# Varying a nanobody against a serine/threonine-protein phosphatase

The target was a eukaryotic serine/threonine-protein phosphatase: MAPLDLDKYVEIARLCKYLPENDLKRLCDYVCDLLLEESNVQPVSTPVTVCGDIHGQFYDLCELFRTGGQVPDTNYIFMGDFVDRGYYSLETFTYLLALKAKWPDRITLLRGNHESRQITQVYGFYDECQTKYGNANAWRYCTKVFDMLTVAALIDEQILCVHGGLSPDIKTLDQIRTIERNQEIPHKGAFCDLVWSDPEDVDTWAISPRGAGWLFGAKVTNEVKLRTKFALALFCLDSHFPSLAVAGLISIQNII

The starting nanobody, numbered sequentially along its chain: EVQLVESGGGTVQPGGSLRLSCEVSGTDFNMDSHGWDRQAPGKQRELVATIGIFGDTEYADSVKGRFAISRDKDKNTVYLEMNNLKPEDTAVYYCDVNDYDRRRLRFKKSWGQGTQVTVSS

Structure prediction before any mutation:
């Protein structure tokens, strides 16, 4: 039972190579243990760089690090949607996991709607794992990690980051903290809403045409700010920038 | 860029059945909600059926129990099974898609050109 060689894992992943199946399992299990100690609302301090959807665009992730700085020199929040659509989802996710394992205090990984069993079976990650390993074991290891990913981050106790948006069932941060995150994303309810909701030009709440989550308007965001004194989370736009799958970088040096 | 192409319309006797199809392109099909609208002569367009990303369906009261919406995620195709058709069902039927424009922060609904359904004795 040899200890994990995290330096080796980072170097392999940096070269856009996936790990041997057993090493991936060990890395996933190690990161799950780290994530067990993280809150559903993970506190993060500035300076921090917030990053959007990646969707298996490994070389875009590398360019992001070249532009924004390398881990651990730069502190990062990734807002979910690491997998699906791109062909290098396995290498992308493996690289993020290796970085998380080596520098757990310098990278925060939030769960997007794509970090689920149902969505990855449709949008490529399941098939990618089957093709690269010849079986579904890697997918199974990764989906256990998905269940442990943090739901939200709170920057300097002032900016709430969530992948999707708000929920009519969530009035306080403590209601997020009490969610049982270690599960497949439900098709309805507060957890579903946090990863599936969309902002919209509506007064308060509206039923989402998507069939998951809610539409929420300015009055809802303003109510949350007044009640909790937090700014609304940052979202990523993955469908509008195909040549740069990452929605962008936002460097937050100080809040005031 | 978004294209929806309906087919399967035609003329049928009361009590008959039809199956409409709609091929969708230019969208992220499996992350979108889909639906069917209809417009009878001289009337406003009305929503007939919708299907969400998890397969949950909703129907107008006038067609509930007679119509069924479904989709094939592999073929990017939406279907409307129409049974026990009545003369009141005569209309042009339009396939729709709602996709979210994250730059504009709103849903954008798009329709096809429509397919005629006529129920006559």
């Amino acid at each position: 039972m040899a200890p994990l060689d995290l330096d080796k894992y980072v170097e392999i992943a940096r070269l856009c190579k996936y790990l041997p199946e057993n090493d991936l399992k060990r890395l996933c299990d190690y990161v799950c243990d780290l994530l067990l100690e993280e809150s559903n609302v993970q506190p993060v301090s500035t300076p921090v760089t917030v990053c959007g959807d990646i969707h298996g665009q490994f070389y875009d992730l590398c360019e992001l690090f070249r532009t924004g700085g390398q881990v651990p020199d730069t502190n990062y929040i990734f807002m979910g949607d690491f997998v699906d659509r791109g062909y290098y989802s396995l290498e992308t996710f493996t690289y993020l996991l290796a970085l998380k394992a080596k520098w757990p205090d310098r990278i925060t990984l939030l769960r997007g709607n794509h970090e689920s069993r149902q969505i990855t079976q449709v949008y490529g990650f399941y098939d990618e794992c089957q093709t690269k390993y010849g079986n579904a074991n890697a997918w199974r290891y990764c989906t256990k990690v998905f269940d442990m990913l943090t739901v939200a981050a709170l920057i300097d106790e002032q900016i709430l980051c969530v992948h999707g948006g708000l929920s009519p069932d969530i009035k306080t941060l403590d209601q997020i903290r009490t969610i049982e995150r270690n599960q497949e994303i439900p098709h309805k309810g507060a957890f579903c809403d946090l990863v599936w909701s969309d902002p919209e030009d509506v007064d308060t709440w509206a039923i989402s045409p998507r069939g998951a989550g809610w539409l929420f308007g300015a009055k809802v965001t303003n109510e949350v700010k007044l009640r909790t004194k937090f700014a609304l989370a940052l979202f990523c736009l993955d469908s509008h920038f195909p040549s740069l799958a990452v929605a962008g970088l936002i460097s937050i040096q100080n809040i005031i | 860029e978004v294209q929806l192409v309906e087919s399967g319309g035609g003329t049928v006797q009361p009590g008959g059945s039809l199956r409409l199809s709609c091929e969708v392109s230019g969208t992220d099909f499996n992350m979108d909600s889909h639906g069917w609208d209809r417009q009878a002569p001289g009337k406003q367009r009305e929503l007939v059926a919708t299907i969400g990303i998890f397969g949950d369906t909703e129907y107008a009261d006038s067609v509930k129990g007679r119509f069924a919406i479904s989709r094939d995620k592999d073929k990017n195709t939406v279907y409307l099974e129409m049974n026990n058709l009545k003369p009141e069902d005569t209309a042009v039927y339009y396939c729709d898609v709602n996709d979210y424009d994250r730059r504009r922060l709103r849903f954008k609904k798009s329709w096809g050109q429509g397919t005629q359904v006529t129920v006559s004795s």

All structures and binding effects described here were predicted by computation, not measured.

## S33E/Y100F

S33E/Y100F was predicted to be strongly deleterious. In the starting design, S33 (CDR1) and Y100 (CDR3) hydrogen-bonded to the backbone of target P209 and P199, respectively. Both changes removed a hydroxyl, possibly costing those bonds, but the variant could not be placed reliably.

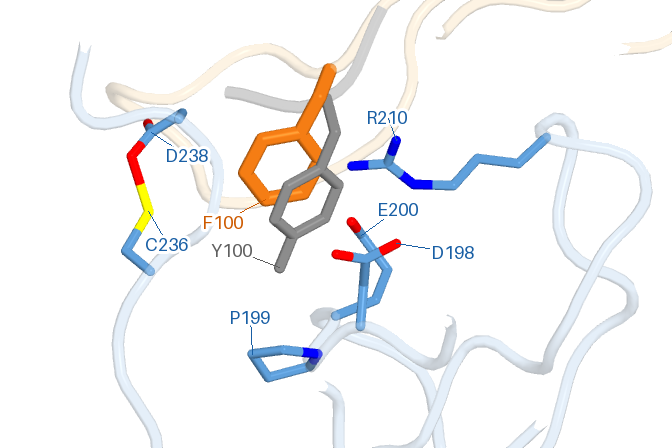
Y100F near target D198 and P199, with the old side chain gray, the new one orange and target residues blue. Only one of the repeated predictions is pictured each time, with dashes for its possible hydrogen bonds; only those that persist from model to model count as bonds in the text.

## F54N/Y100I

By the score, F54N/Y100I was inferior to the starting design. F54 in CDR2 had rested against target Q118, H187, W196 and A212. Asparagine offers less nonpolar surface, and isoleucine lacks Y100's hydroxyl. With no dependable model, either explanation remained a guess.

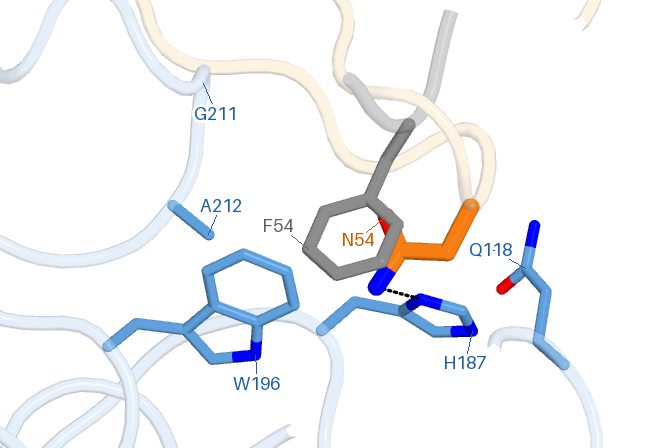
F54N with target Q118, H187 and W196.

## S33Y/F54K/R103H

S33Y/F54K/R103H was predicted to weaken binding greatly, and its position on the target was uncertain. Tyrosine may have crowded target P209 and R210, while lysine replaced F54's ring with a flexible, charged chain. R103 in CDR3 had only grazed target F241.

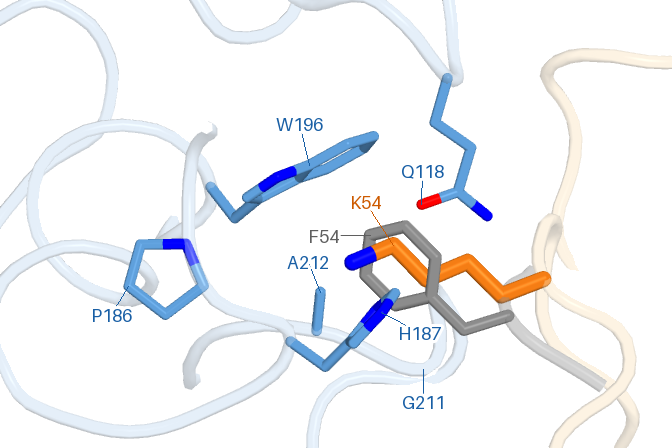
F54K beside target H187, W196 and A212.

## Y100H/R103G

Y100H/R103G was predicted to be very harmful. Histidine may have been too short to reach target P199 as tyrosine did, and glycine may have loosened CDR3. No trustworthy complex emerged to test either idea.

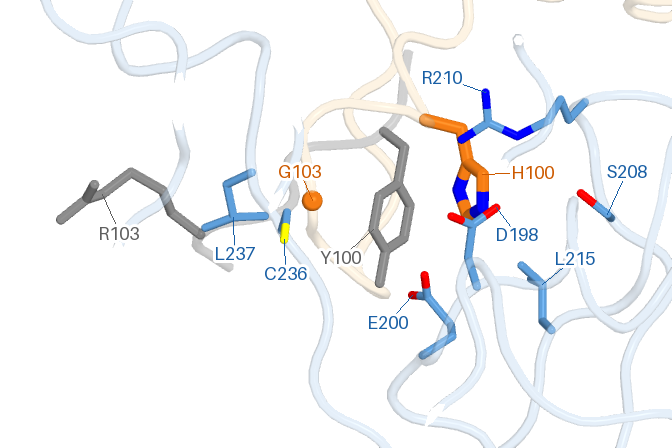
Y100H/R103G laid onto the earlier design's pose, near target D198, E200 and R210.

## D28E/R106A

D28E/R106A was predicted to be neutral, so the starting design remained the running best. Like D28 in CDR1, glutamate formed a salt bridge with target R85 and touched target Y123, though its hydrogen bond to Y123 now involved backbone. Retaining the charge plausibly preserved this site. Position 106 in CDR3 merely brushed target E200 in both designs.

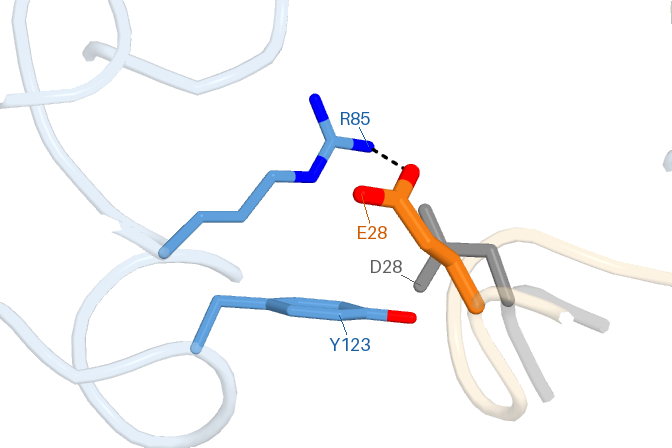
D28E with target R85 and Y123.

## D28S/I53F/F107N

A large loss of binding was predicted for D28S/I53F/F107N, which had no reliable placement. Serine could not supply D28's salt bridge to target R85. I53 in CDR2 had fitted against target W196, R210 and A212, where a ring might be awkward. F107 in CDR3 had covered target P209, R210 and L215, a surface asparagine would probably cover less well.

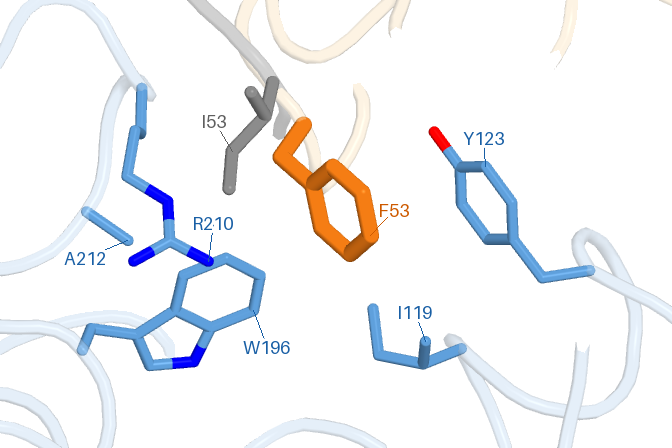
I53F among target W196, R210 and A212.

## Y100R/R102Y/F107H

Y100R/R102Y/F107H was predicted to be beneficial and became the running best. R100 kept the hydrogen bond to target P199's backbone and formed salt bridges with target D198 and E200. Y102 gave up arginine's bridge to D198 and lay against target D238 and H240. H107 retained the target P209 contact and the backbone bond to E200, but left R210 and L215.

In effect, CDR3's positive charge moved to where it reached both acids. That may explain the gain, although the charge still sat near target R210 and no change was tested alone.

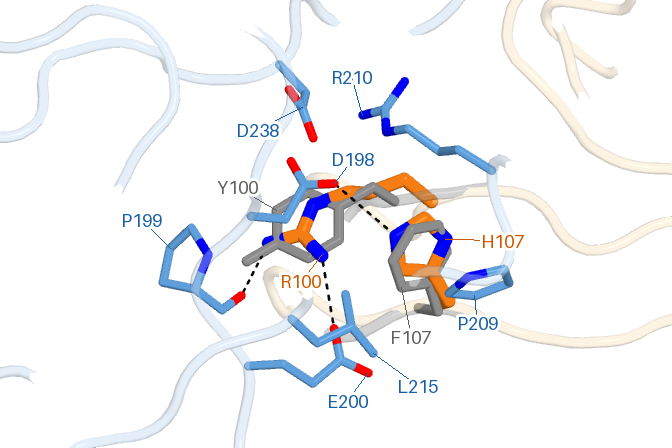
F107H and Y100R around target D198, E200 and R210.

## F54Y/N98G/Y102F

F54Y/N98G/Y102F was far inferior to the new running best by the score. It added a hydroxyl near target H187 and W196, removed one near target D238 and H240, and deleted the CDR3 side chain touching target P209. The model was too uncertain to show which mattered.

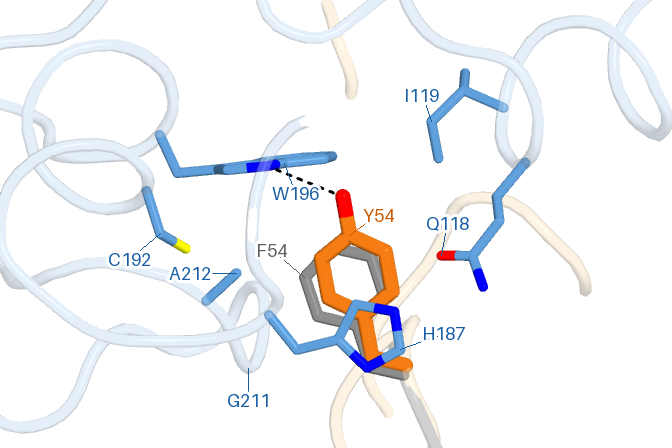
F54Y near target Q118, H187 and W196.

## D28L/H107R

D28L/H107R was predicted to be severely deleterious and gave no credible binding geometry. Leucine removed the charge paired with target R85. Arginine put a long, positive side chain by target P209, possibly too close to target R210.

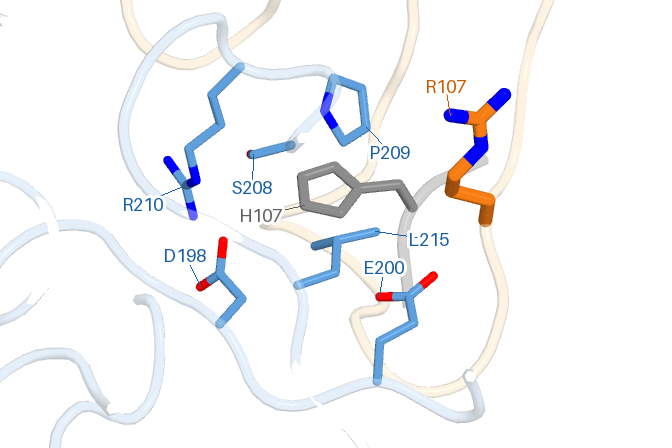
H107R laid onto the earlier design's pose, by target E200, P209 and R210.

## N30F/G52Y

N30F/G52Y was predicted to strengthen binding, and both changes were carried forward. F30 in CDR1 met target V122 and Y123 as asparagine had, now with a nonpolar ring and a backbone hydrogen bond to Y123. In CDR2, G52 had scarcely reached the target, whereas Y52 lay along its P209, R210 and G211. Better surface coverage probably outweighed the contacts lost from binder S33 to target R210 and binder Y102 to target D238.

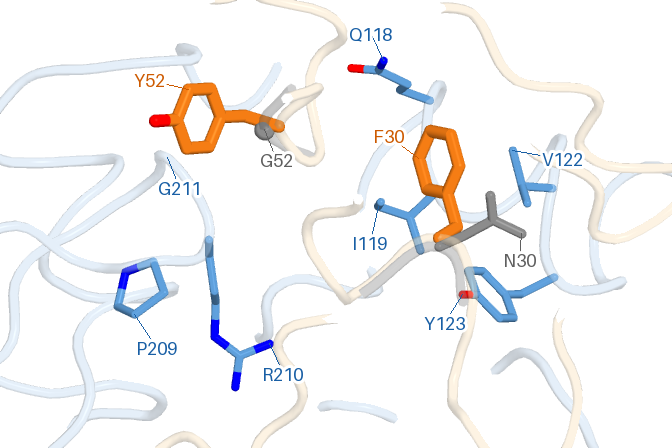
N30F and G52Y with target V122, Y123 and P209 to G211.

## I53Y/H107Y

I53Y/H107Y was predicted to be highly harmful. Y53 kept isoleucine's contacts and added target I119, but neighboring binder F54 lost target W196. Y107 reached target L215 and hydrogen-bonded to target D198, yet lost the backbone bond to target E200. The larger rings may have displaced more useful interactions than they made.

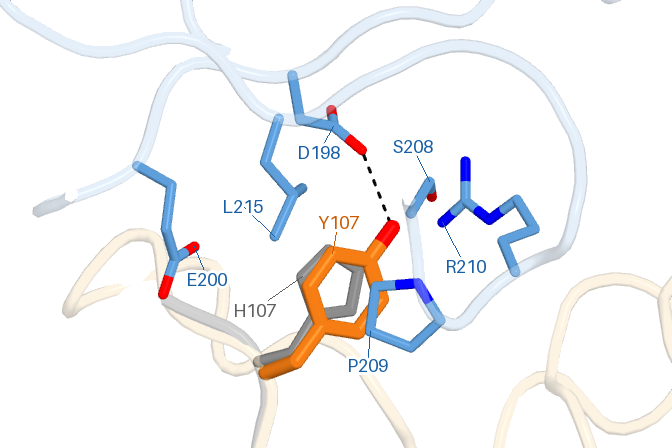
H107Y near target D198, E200 and L215.

## F54K/R106M

The score rated F54K/R106M inferior to the running best. K54 hydrogen-bonded to target Q118 and H187, and M106 still touched target E200. However, the nanobody shifted: its D32 gained a salt bridge with target R210, while its M31 lost target H114, I119 and Y123. The new polar contacts apparently did not repay that loss.

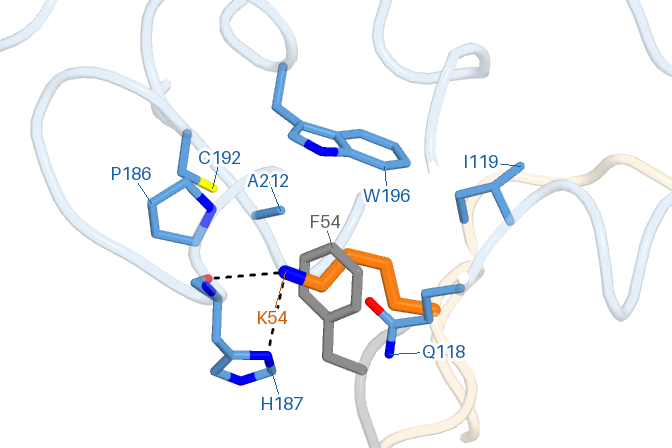
F54K with target Q118, H187 and W196.

## I53L/N98H

I53L/N98H was predicted to be helpful and became the running best. L53 kept the target W196 contact and the backbone-to-backbone bond with target R210, but no longer nestled against R210 or A212. H98 touched target P209 as asparagine had, and binder Y102 regained target D238. These contacts did not clearly explain the improvement.

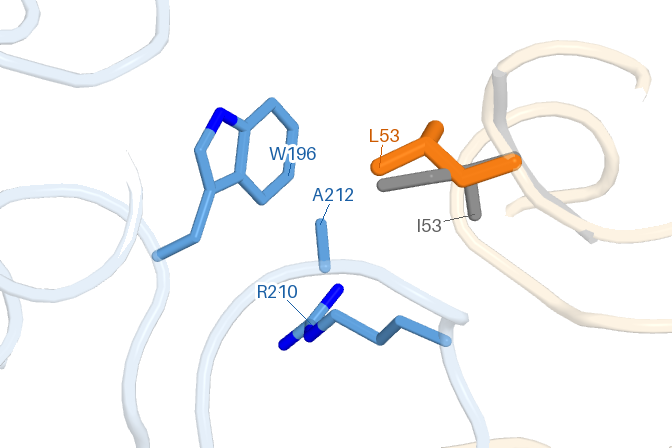
I53L beside target W196, R210 and A212.

## D28T/F30V

D28T/F30V was predicted to weaken binding substantially. T28 made no lasting contact, giving up aspartate's interactions with target R85, Y123 and H240. V30 kept target V122 and the backbone bond to Y123, but no longer covered I119 or Y123. Binder M31 also lost target H114, I119 and W196, suggesting that CDR1's grip had loosened broadly.

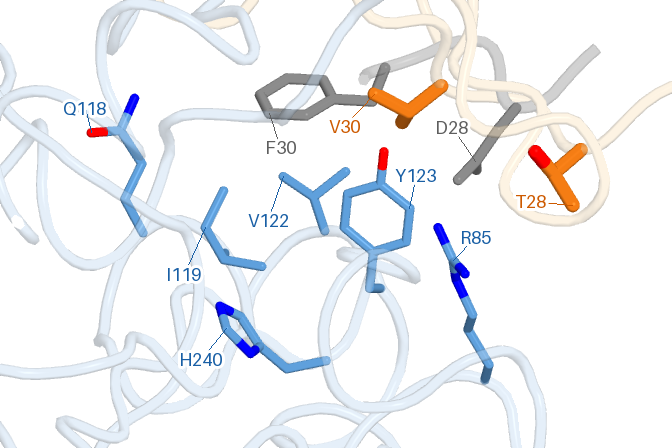
F30V and D28T near target R85, V122 and Y123.

## Y52K/F54L

Y52K/F54L was predicted to be markedly deleterious. K52 still touched target R210 and G211, but brought a positive charge beside that arginine. L54 kept target H187 and A212 and made a backbone bond to Q118, yet lost W196. Charge repulsion and reduced aromatic contact were both plausible causes.

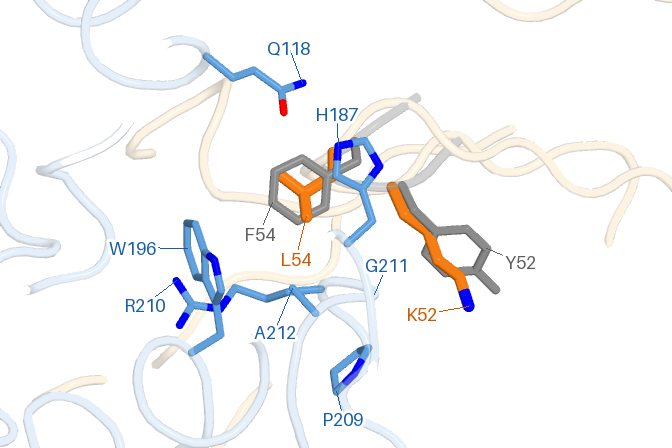
F54L and Y52K with target H187, W196 and R210.

## M31W/R100Y

By the score, M31W/R100Y was greatly inferior. W31 in CDR1 kept methionine's contacts and added target N113 and R210, while binder F30 lost its backbone bond to target Y123. Y100 retained the bond to target P199 but could not form salt bridges with D198 and E200. Losing those bridges may have been costly, though tryptophan's bulk could also have contributed.

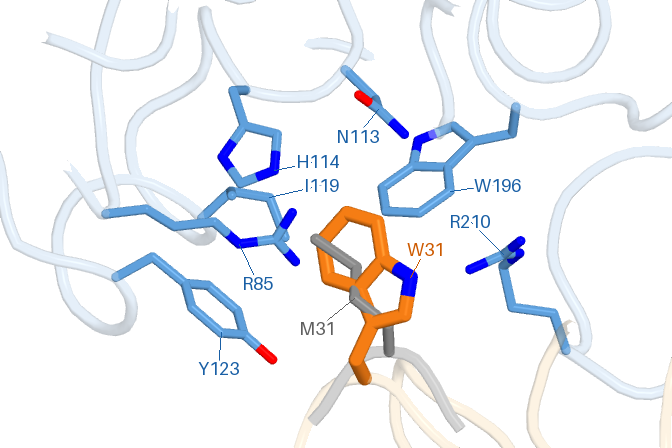
M31W among target H114, Y123 and W196.

## The overall best design

The best design carried N30F/G52Y/I53L/N98H/Y100R/R102Y/F107H. It had a confidently modelled interface and was predicted to bind far better than the start: EVQLVESGGGTVQPGGSLRLSCEVSGTDFFMDSHGWDRQAPGKQRELVATIYLFGDTEYADSVKGRFAISRDKDKNTVYLEMNNLKPEDTAVYYCDVHDRDYRRLRHKKSWGQGTQVTVSS

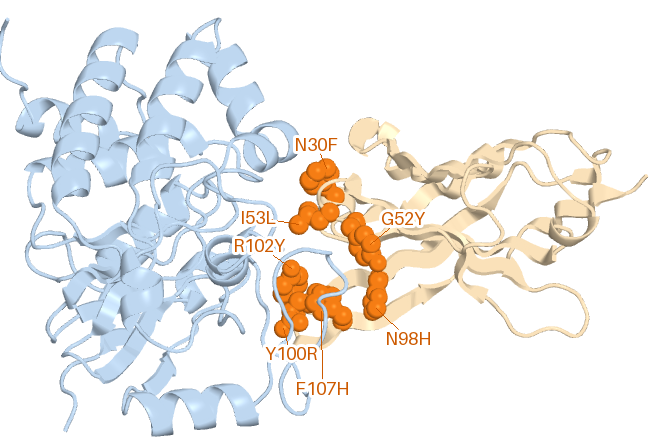
The final complex, with the target pale blue, the binder pale orange and side chains that differ from the start as orange spheres.

## What this target wants from a binder

Every variant combined changes, so preferences at single positions remained inferences.

In CDR1, the predictions favored an acid at 28 facing target R85, phenylalanine at 30 over target I119, V122 and Y123, and methionine at 31 reaching target H114 and W196. A small serine at 33 bonded to target P209's backbone.

In CDR2, they favored tyrosine at 52 along target R210 and G211, an aliphatic residue at 53 with its backbone bonded to R210, and phenylalanine at 54 against target Q118, H187, W196 and A212.

In CDR3, they favored arginine at 100 bridging target D198 and E200, tyrosine at 102 by target R210 and D238, and histidines at 98 and 107 against target P209, with H107 also bonding to E200.

The predictions argued against removing the acid at 28, replacing F54, enlarging 31 or 33, putting rings at 53, or placing lysine at 52 or arginine at 107. Extra contacts were no guarantee of predicted benefit, particularly when neighboring binder residues lost theirs.